Mutations in a minibinder against magnesium-dependent phosphatase 1

The target was magnesium-dependent phosphatase 1, modeled with this sequence: MAPLPKLAVFDLDYTLWPFWVDTHVDPPFHKSSDGTVRDRRGQNIRLYPEVPEVLERLRSLGVPVAAASRTGEIEGANQLLELFDLVKYFGHREIYPGSKVAHFERLHHKTGVPFSQMVFFDDEERNIIDVGKLGVSCIHVQNGMNLQTLTQGLETFAKAQAGR

The starting design was a minibinder of 81 residues: EEDEEDEIDEADVLGLTPEEARRFAKRLVRRIFRIMERARRNGASEEREARFERLARRAHRAIYDNDLHELAAVLREANRQ

Structure prediction before any mutation:
């Protein structure tokens, strides 16, 4: 059986949903009577379609999940996680401005998980480089999270473990 | 009705405060996406759409970097569209 990470960490913008929460949309958000999530201007807000299944797959594998986001739209980001019923998947949410290295140092402190036992999914190459220097297995997400990207990321993590 | 975000010439971008730059960058990102959506409806190539996406990402990164020169460059490119 291939080794699994002890923590899977996700960016939010362009990783779970196809926008920047601090620019494209106008918080606060709400769930409309038709069940859709909307911003203050009525814009329909959606996740990448396979995101709930990706998170459920990790839960069924027993892999804890965390969020790491550099957004300054902290309240709005957390509200979206609530409205999409995703909060139950995240043991930790590190959502605030700054270098993502700081987010990961706090995750390490709070969880005790070594960086080499983490996998990280982010659309922004700068974050991949910075966090990768810590020894985290980093996956550059190009079209949002889906099951294929998750599978490839877990395989990459497992290969990295073999070389350690 | 207050309009604190008057049209800003690219030369004036370099004088923005960090807060002004963040507001302007958000507006610029939205403008670029509107241009991209119009181009897509009019049959723009995948290459053209990718160019707009990269341009918007440059503006968004400028928010985090406080990079006024980059923001001005993005505005100049957006104006050529």
């Amino acid at each position: 059986m291939a080794p699994l990470p002890k923590l899977a960490v996700f960016d939010l913008d362009y990783t779970l949903w196809p926008f920047w929460v601090d620019t494209h949309v106008d918080p606060p958000f709400h769930k409309s009577s038709d069940g859709t999530v909307r911003d203050r201007r009525g814009q329909n807000i959606r996740l990448y379609p396979e995101v709930p299944e990706v998170l459920e797959r990790l839960r069924s594998l027993g892999v804890p999940v965390a969020a790491a986001s550099r957004t300054g739209e902290i309240e709005g980001a957390n509200q979206l996680l609530e409205l999409f019923d995703l909060v139950k998947y995240f043991g930790h949410r590190e959502i605030y401005p700054g270098s993502k290295v700081a987010h990961f140092e706090r995750l390490h402190h709070k969880t005790g998980v070594p960086f080499s036992q983490m996998v990280f999914f982010d659309d922004e190459e700068r974050n991949i480089i910075d966090v990768g220097k810590l020894g985290v297995s980093c996956i550059h997400v190009q079209n949002g999270m889906n099951l294929q990207t998750l599978t490839q990321g877990l395989e990459t993590f497992a290969k990295a473990q073999a070389g350690r | 009705e207050e309009d604190e975000e008057d049209e800003i010439d690219e030369a004036d971008v370099l004088g923005l405060t960090p807060e002004e730059a963040r507001r302007f960058a958000k507006r610029l990102v939205r403008r670029i996406f509107r241009i991209m959506e119009r181009a897509r409806r009019n049959g723009a190539s995948e290459e053209r759409e990718a160019r707009f996406e990269r341009l918007a990402r440059r503006a968004h990164r400028a928010i985090y970097d406080n990079d006024l020169h980059e923001l001005a460059a993005v505005l100049r490119e957006a104006n050529r569209q």

The site on the target consisted mostly of loops. One stretch carried W20, D22, T23 and H24, and another carried the acidic D123 and E124, with R126 on a nearby helix. Y14, R41, Q43, R70 and T71 completed the site, which the binder faced with its second and third helices. Every structure and every effect on binding described here came from computation, not from experiment.

The first mutant carried R57Q, in binder helix 3, and what happened to predicted binding was that it went down sharply. The arginine had lain against target W20 and formed salt bridges with target D123 and E124. With glutamine, the binder could not be placed reliably on the target. Glutamine is shorter and uncharged, so the likely cause was the loss of a positive charge reaching into that acidic patch. R57 was kept.

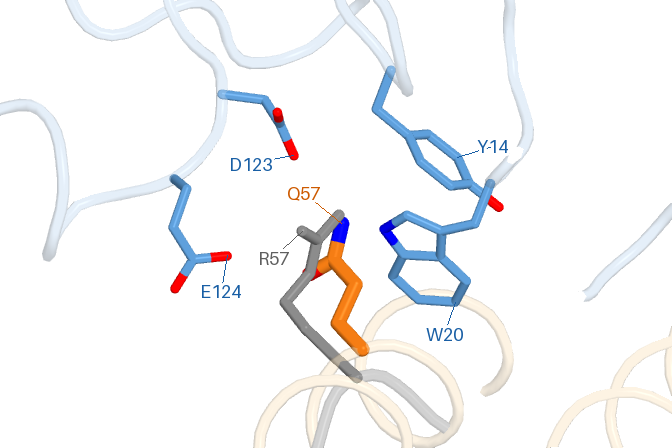
R57Q near target Y14, W20, D123 and E124, with the old side chain in gray, the new one in orange and target residues in blue. Only one of the repeated predictions is pictured each time, with dashes for its possible hydrogen bonds; a bond that most other predictions lack is treated as absent in the text.

Scored I63E, also in helix 3. Verdict: a large predicted loss. The isoleucine had only grazed target T23, yet the mutant had no dependable bound arrangement. So light a contact did not explain the result, although a charge in place of a hydrophobic side chain may have disturbed the binder's own packing. The mutation was dropped.

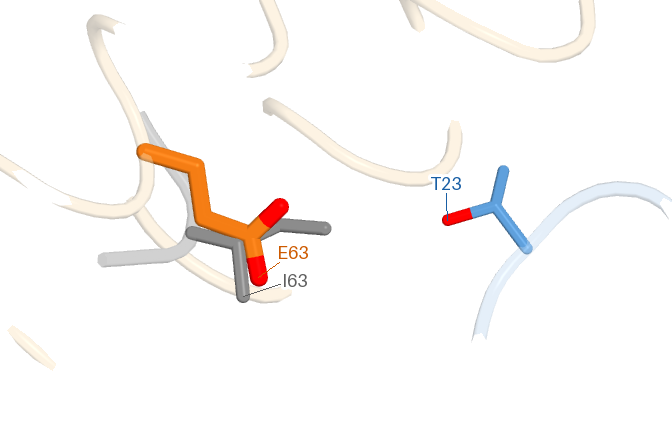
Binder mutation I63E beside target T23.

F33I on binder helix 2: predicted binding up against the best design so far. The phenylalanine had rested on target W20 and H24. Isoleucine kept the H24 contact, and binder V29 and R30 both gained packing against target T23. The smaller hydrophobic side chain may have let the helix settle more closely onto the loop. F33I was carried forward.

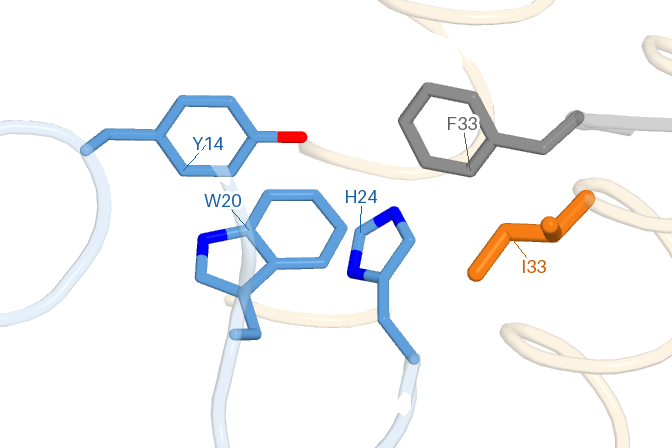
F33I with target Y14, W20 and H24.

What was modeled next was R61D, in helix 3, and it appeared to impair binding to the target. The arginine had both packed against target E124 and formed a salt bridge with it. Aspartate found a new salt bridge to target R126, but it also put a negative charge close to E124. The new pairing apparently did not make up for turning an attraction into a repulsion, and R61 stayed.

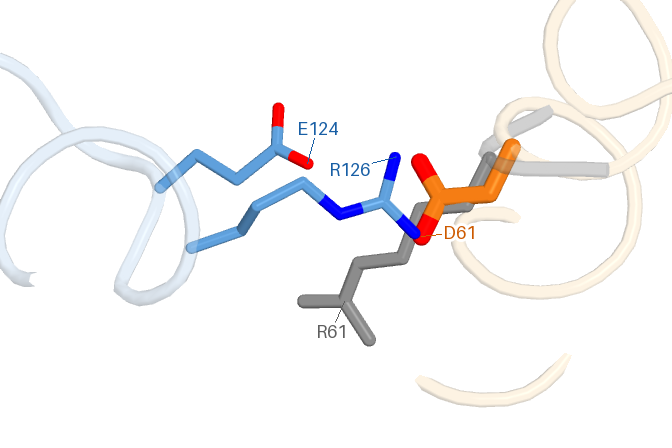
R61D with target E124 and R126.

Here E1S and D6G, made together, kept predicted binding about steady. Both positions lay in the loop at the binder's N-terminus, and neither had a lasting contact with the target before or after. Removing acidic side chains away from the interface seemed to matter little. The pair was not adopted.

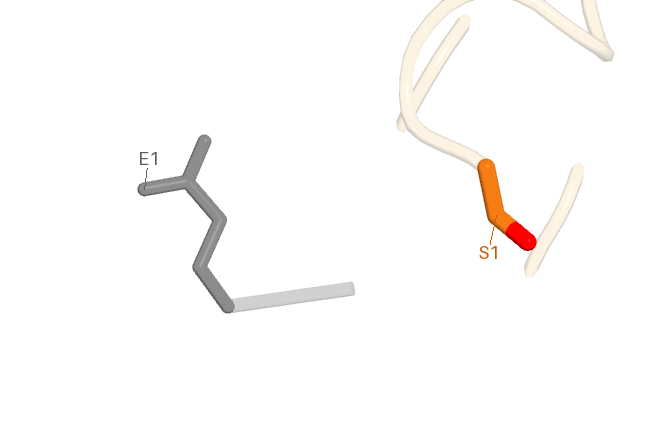
E1S, with the old binder laid onto the new pose and no target residue close enough to draw.

A56I, within the binding region of helix 3, strongly disfavored predicted binding. The alanine had sat against target W20, and with isoleucine no convincing complex emerged. Alanine offers just a methyl group, so a larger, branched side chain probably lacked room beside the tryptophan ring, however well its hydrophobic character suited it. A56 was retained.

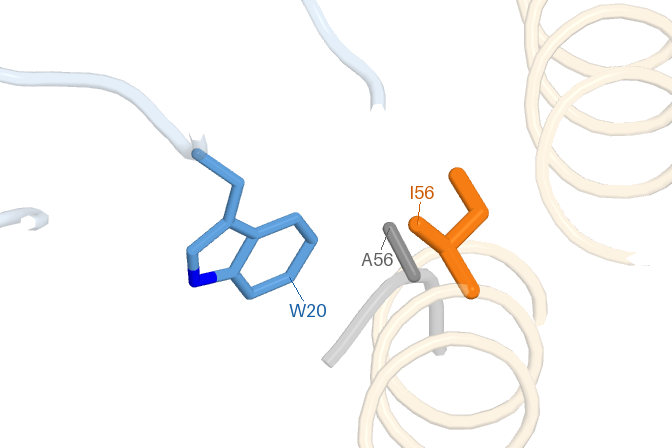
A56I beside target W20.

What happened to predicted binding with K26Y, in helix 2, was that it went up. In the best design so far, the lysine had simply leaned on target T23. Tyrosine kept that contact, packed against target D22 and hydrogen-bonded to it, while binder H60 also gained packing on D22. The ring plausibly covered this part of the loop better than a flexible lysine had. K26Y joined F33I.

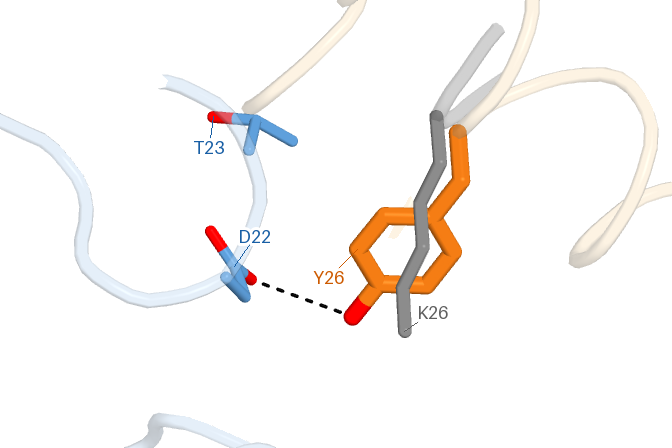
K26Y with target D22 and T23.

Scored Y64H, in helix 3. Verdict: a predicted loss. The tyrosine had hydrogen-bonded to target D22 and lain against target R70. Histidine preserved both interactions and added a backbone hydrogen bond to R70, and binder D65 gained a salt bridge to the same arginine. These contacts did not account for the decline, a reminder that more interactions need not mean a better interface. Y64 remained.

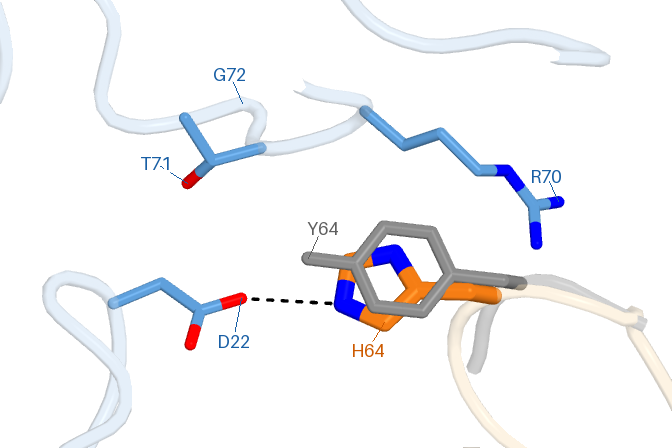
Y64H among target D22, R70, T71 and G72.

R30Q and A56M on binder helices 2 and 3: predicted binding far down against the best design so far. R30 had hydrogen-bonded to the backbone of target D22 and rested on target T23, while A56 had touched target W20. The double mutant found no trustworthy position on the target. Crowding at position 56 would fit the earlier A56I result, but losing the arginine could also have contributed, and the effects could not be separated. Both mutations were discarded.

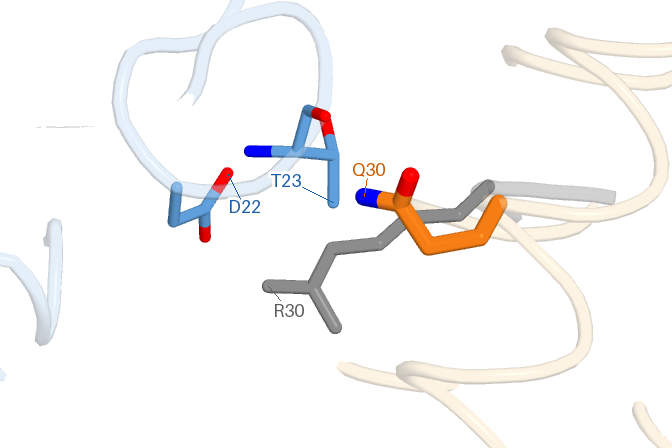
R30Q near target D22 and T23, with the mutant laid onto the earlier design's pose.

What was modeled in this case was Y26L in helix 2 with A59G in helix 3, and the pair appeared to enhance binding. Leucine still packed against target D22, but gave up the tyrosine's hydrogen bond and its contact with target T23. Binder position 59 had no persistent target contact as either alanine or glycine. The contacts offered no clear reason for the gain, and neither mutation could take the credit alone, though the hydrogen bond was evidently dispensable. Both were carried forward alongside F33I.

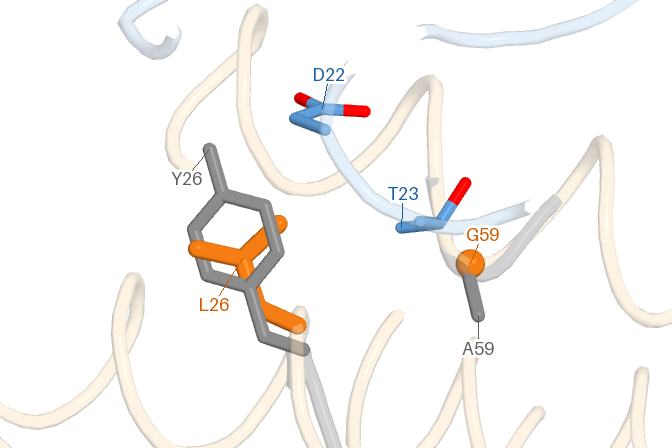
Y26L and A59G, with target D22 and T23.

Here E2D in the binder's N-terminal loop and E47A in helix 3 left computed binding essentially steady. Neither position engaged the target consistently, with the old side chains or the new. As with E1S and D6G, acidic residues outside the interface seemed tolerant of change. The best design so far stood.

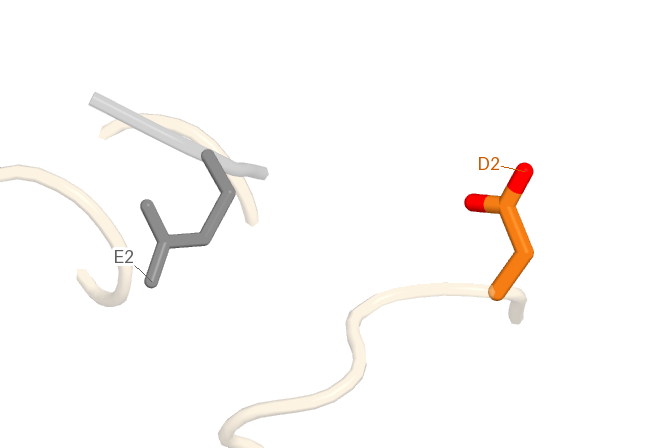
E2D, shown with the old binder laid onto the new pose and no target residue within drawing range.

E53F and H60N, within the binding region of helix 3, heavily disfavored modeled binding. E53 had only brushed target Y14, whereas H60 had packed against target W20 and D22 and hydrogen-bonded to D22. The mutant's placement on the target was too uncertain to read contacts from. Asparagine can form hydrogen bonds but lacks histidine's ring, which made H60N the likelier cause, although the bulky new phenylalanine could not be ruled out. Neither was kept.

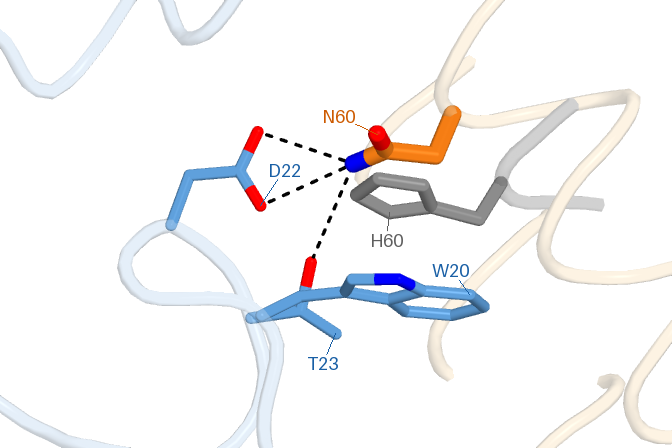
H60N with target W20, D22 and T23.

L26K restored the starting residue in helix 2, and what happened to predicted binding was that it went down. Leucine had packed against target D22, while lysine made only glancing contact with target D22 and T23, and binder H60 lost its own packing on D22. Despite the opposite charges, no salt bridge appeared. Together with K26Y, this suggested that the position was better served by an uncharged packing surface than by a positive charge. L26 stayed.

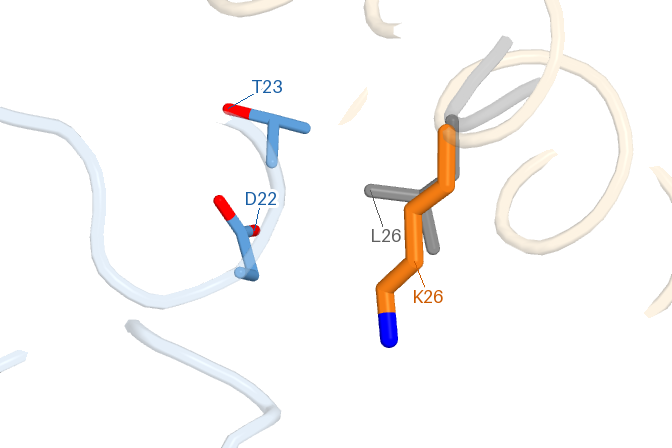
L26K beside target D22 and T23.

Scored E37L in helix 2 with R57D in helix 3. Verdict: a large predicted loss. E37 had just reached target R41 and Q43, and leucine made no regular contact. Aspartate at binder position 57 still lay against target W20, but the salt bridge to target E124 gave way to neighboring negative charges. That reversal was the more plausible cause, in line with R57Q, though it was not tested alone. The pair was rejected.

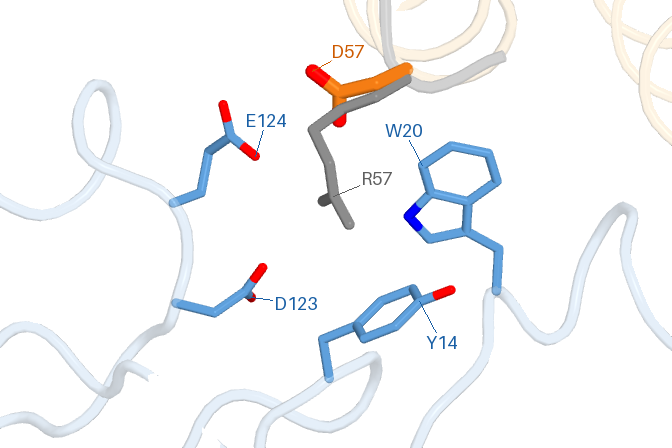
R57D with target Y14, W20, D123 and E124.

V29S on binder helix 2: predicted binding steeply down against the best design so far. The valine had nestled against target W20 and T23, whereas serine only skimmed T23. Elsewhere, binder R61 lost its packing on target E124 and binder Y64 lost its hydrogen bond to target D22, although binder E53 gained one to target H24. Replacing a hydrophobic contact with a small polar group seemed to unsettle both helices on the site. V29 was retained.

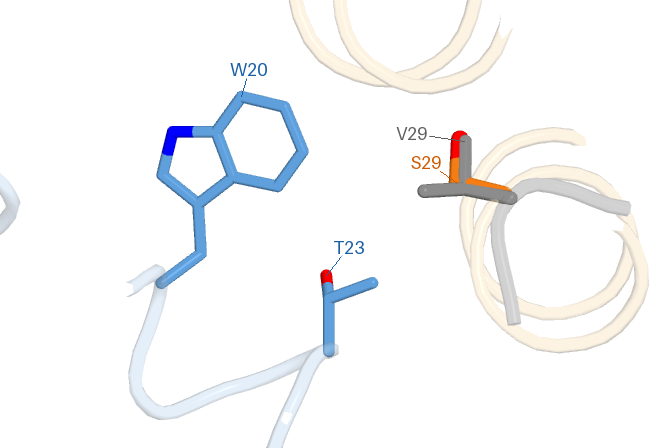
V29S beside target W20 and T23.

The best design overall carried K26L, F33I and A59G relative to the start. Its predicted binding was far better than that of the starting design, and its interface was modeled with confidence. Its sequence was: EEDEEDEIDEADVLGLTPEEARRFALRLVRRIIRIMERARRNGASEEREARFERLARRGHRAIYDNDLHELAAVLREANRQ

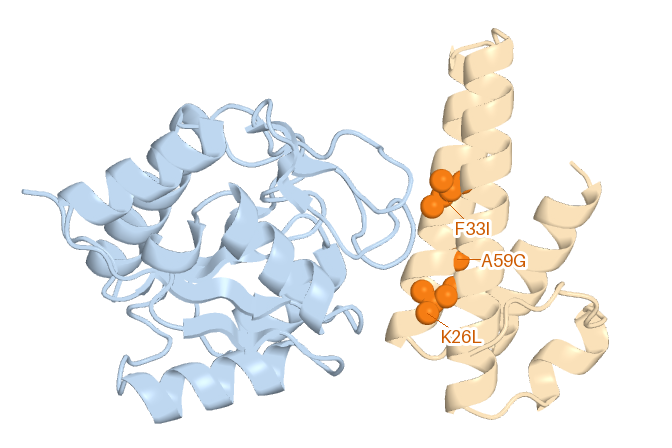
The whole final complex, with the target in pale blue, the binder in pale orange and the side chains that differ from the start as orange spheres.

The predictions favored a binder that covered the target loop from W20 to H24 with medium-sized hydrophobic side chains from helix 2. Binder L26 lay on target D22, V29 on target W20 and T23, and I33 on target W20, T23 and H24. Polar contacts surrounded this patch. Binder R30 hydrogen-bonded to the backbone of target D22, and the ring-bearing H60 and Y64 also bonded to D22 while packing against target W20 and R70, respectively. Tyrosine was preferred to histidine at 64, whereas R30 and H60 were never changed alone. Target E124 was best met by long, positive side chains, the arginines at binder positions 57 and 61.

On the binder, the predictions argued against removing the charge at 57 or reversing it at 61, enlarging the alanine at 56, and placing serine at 29, lysine at 26 or glutamate at 63. The changes tried in its N-terminal loop and at position 47 made little predicted difference.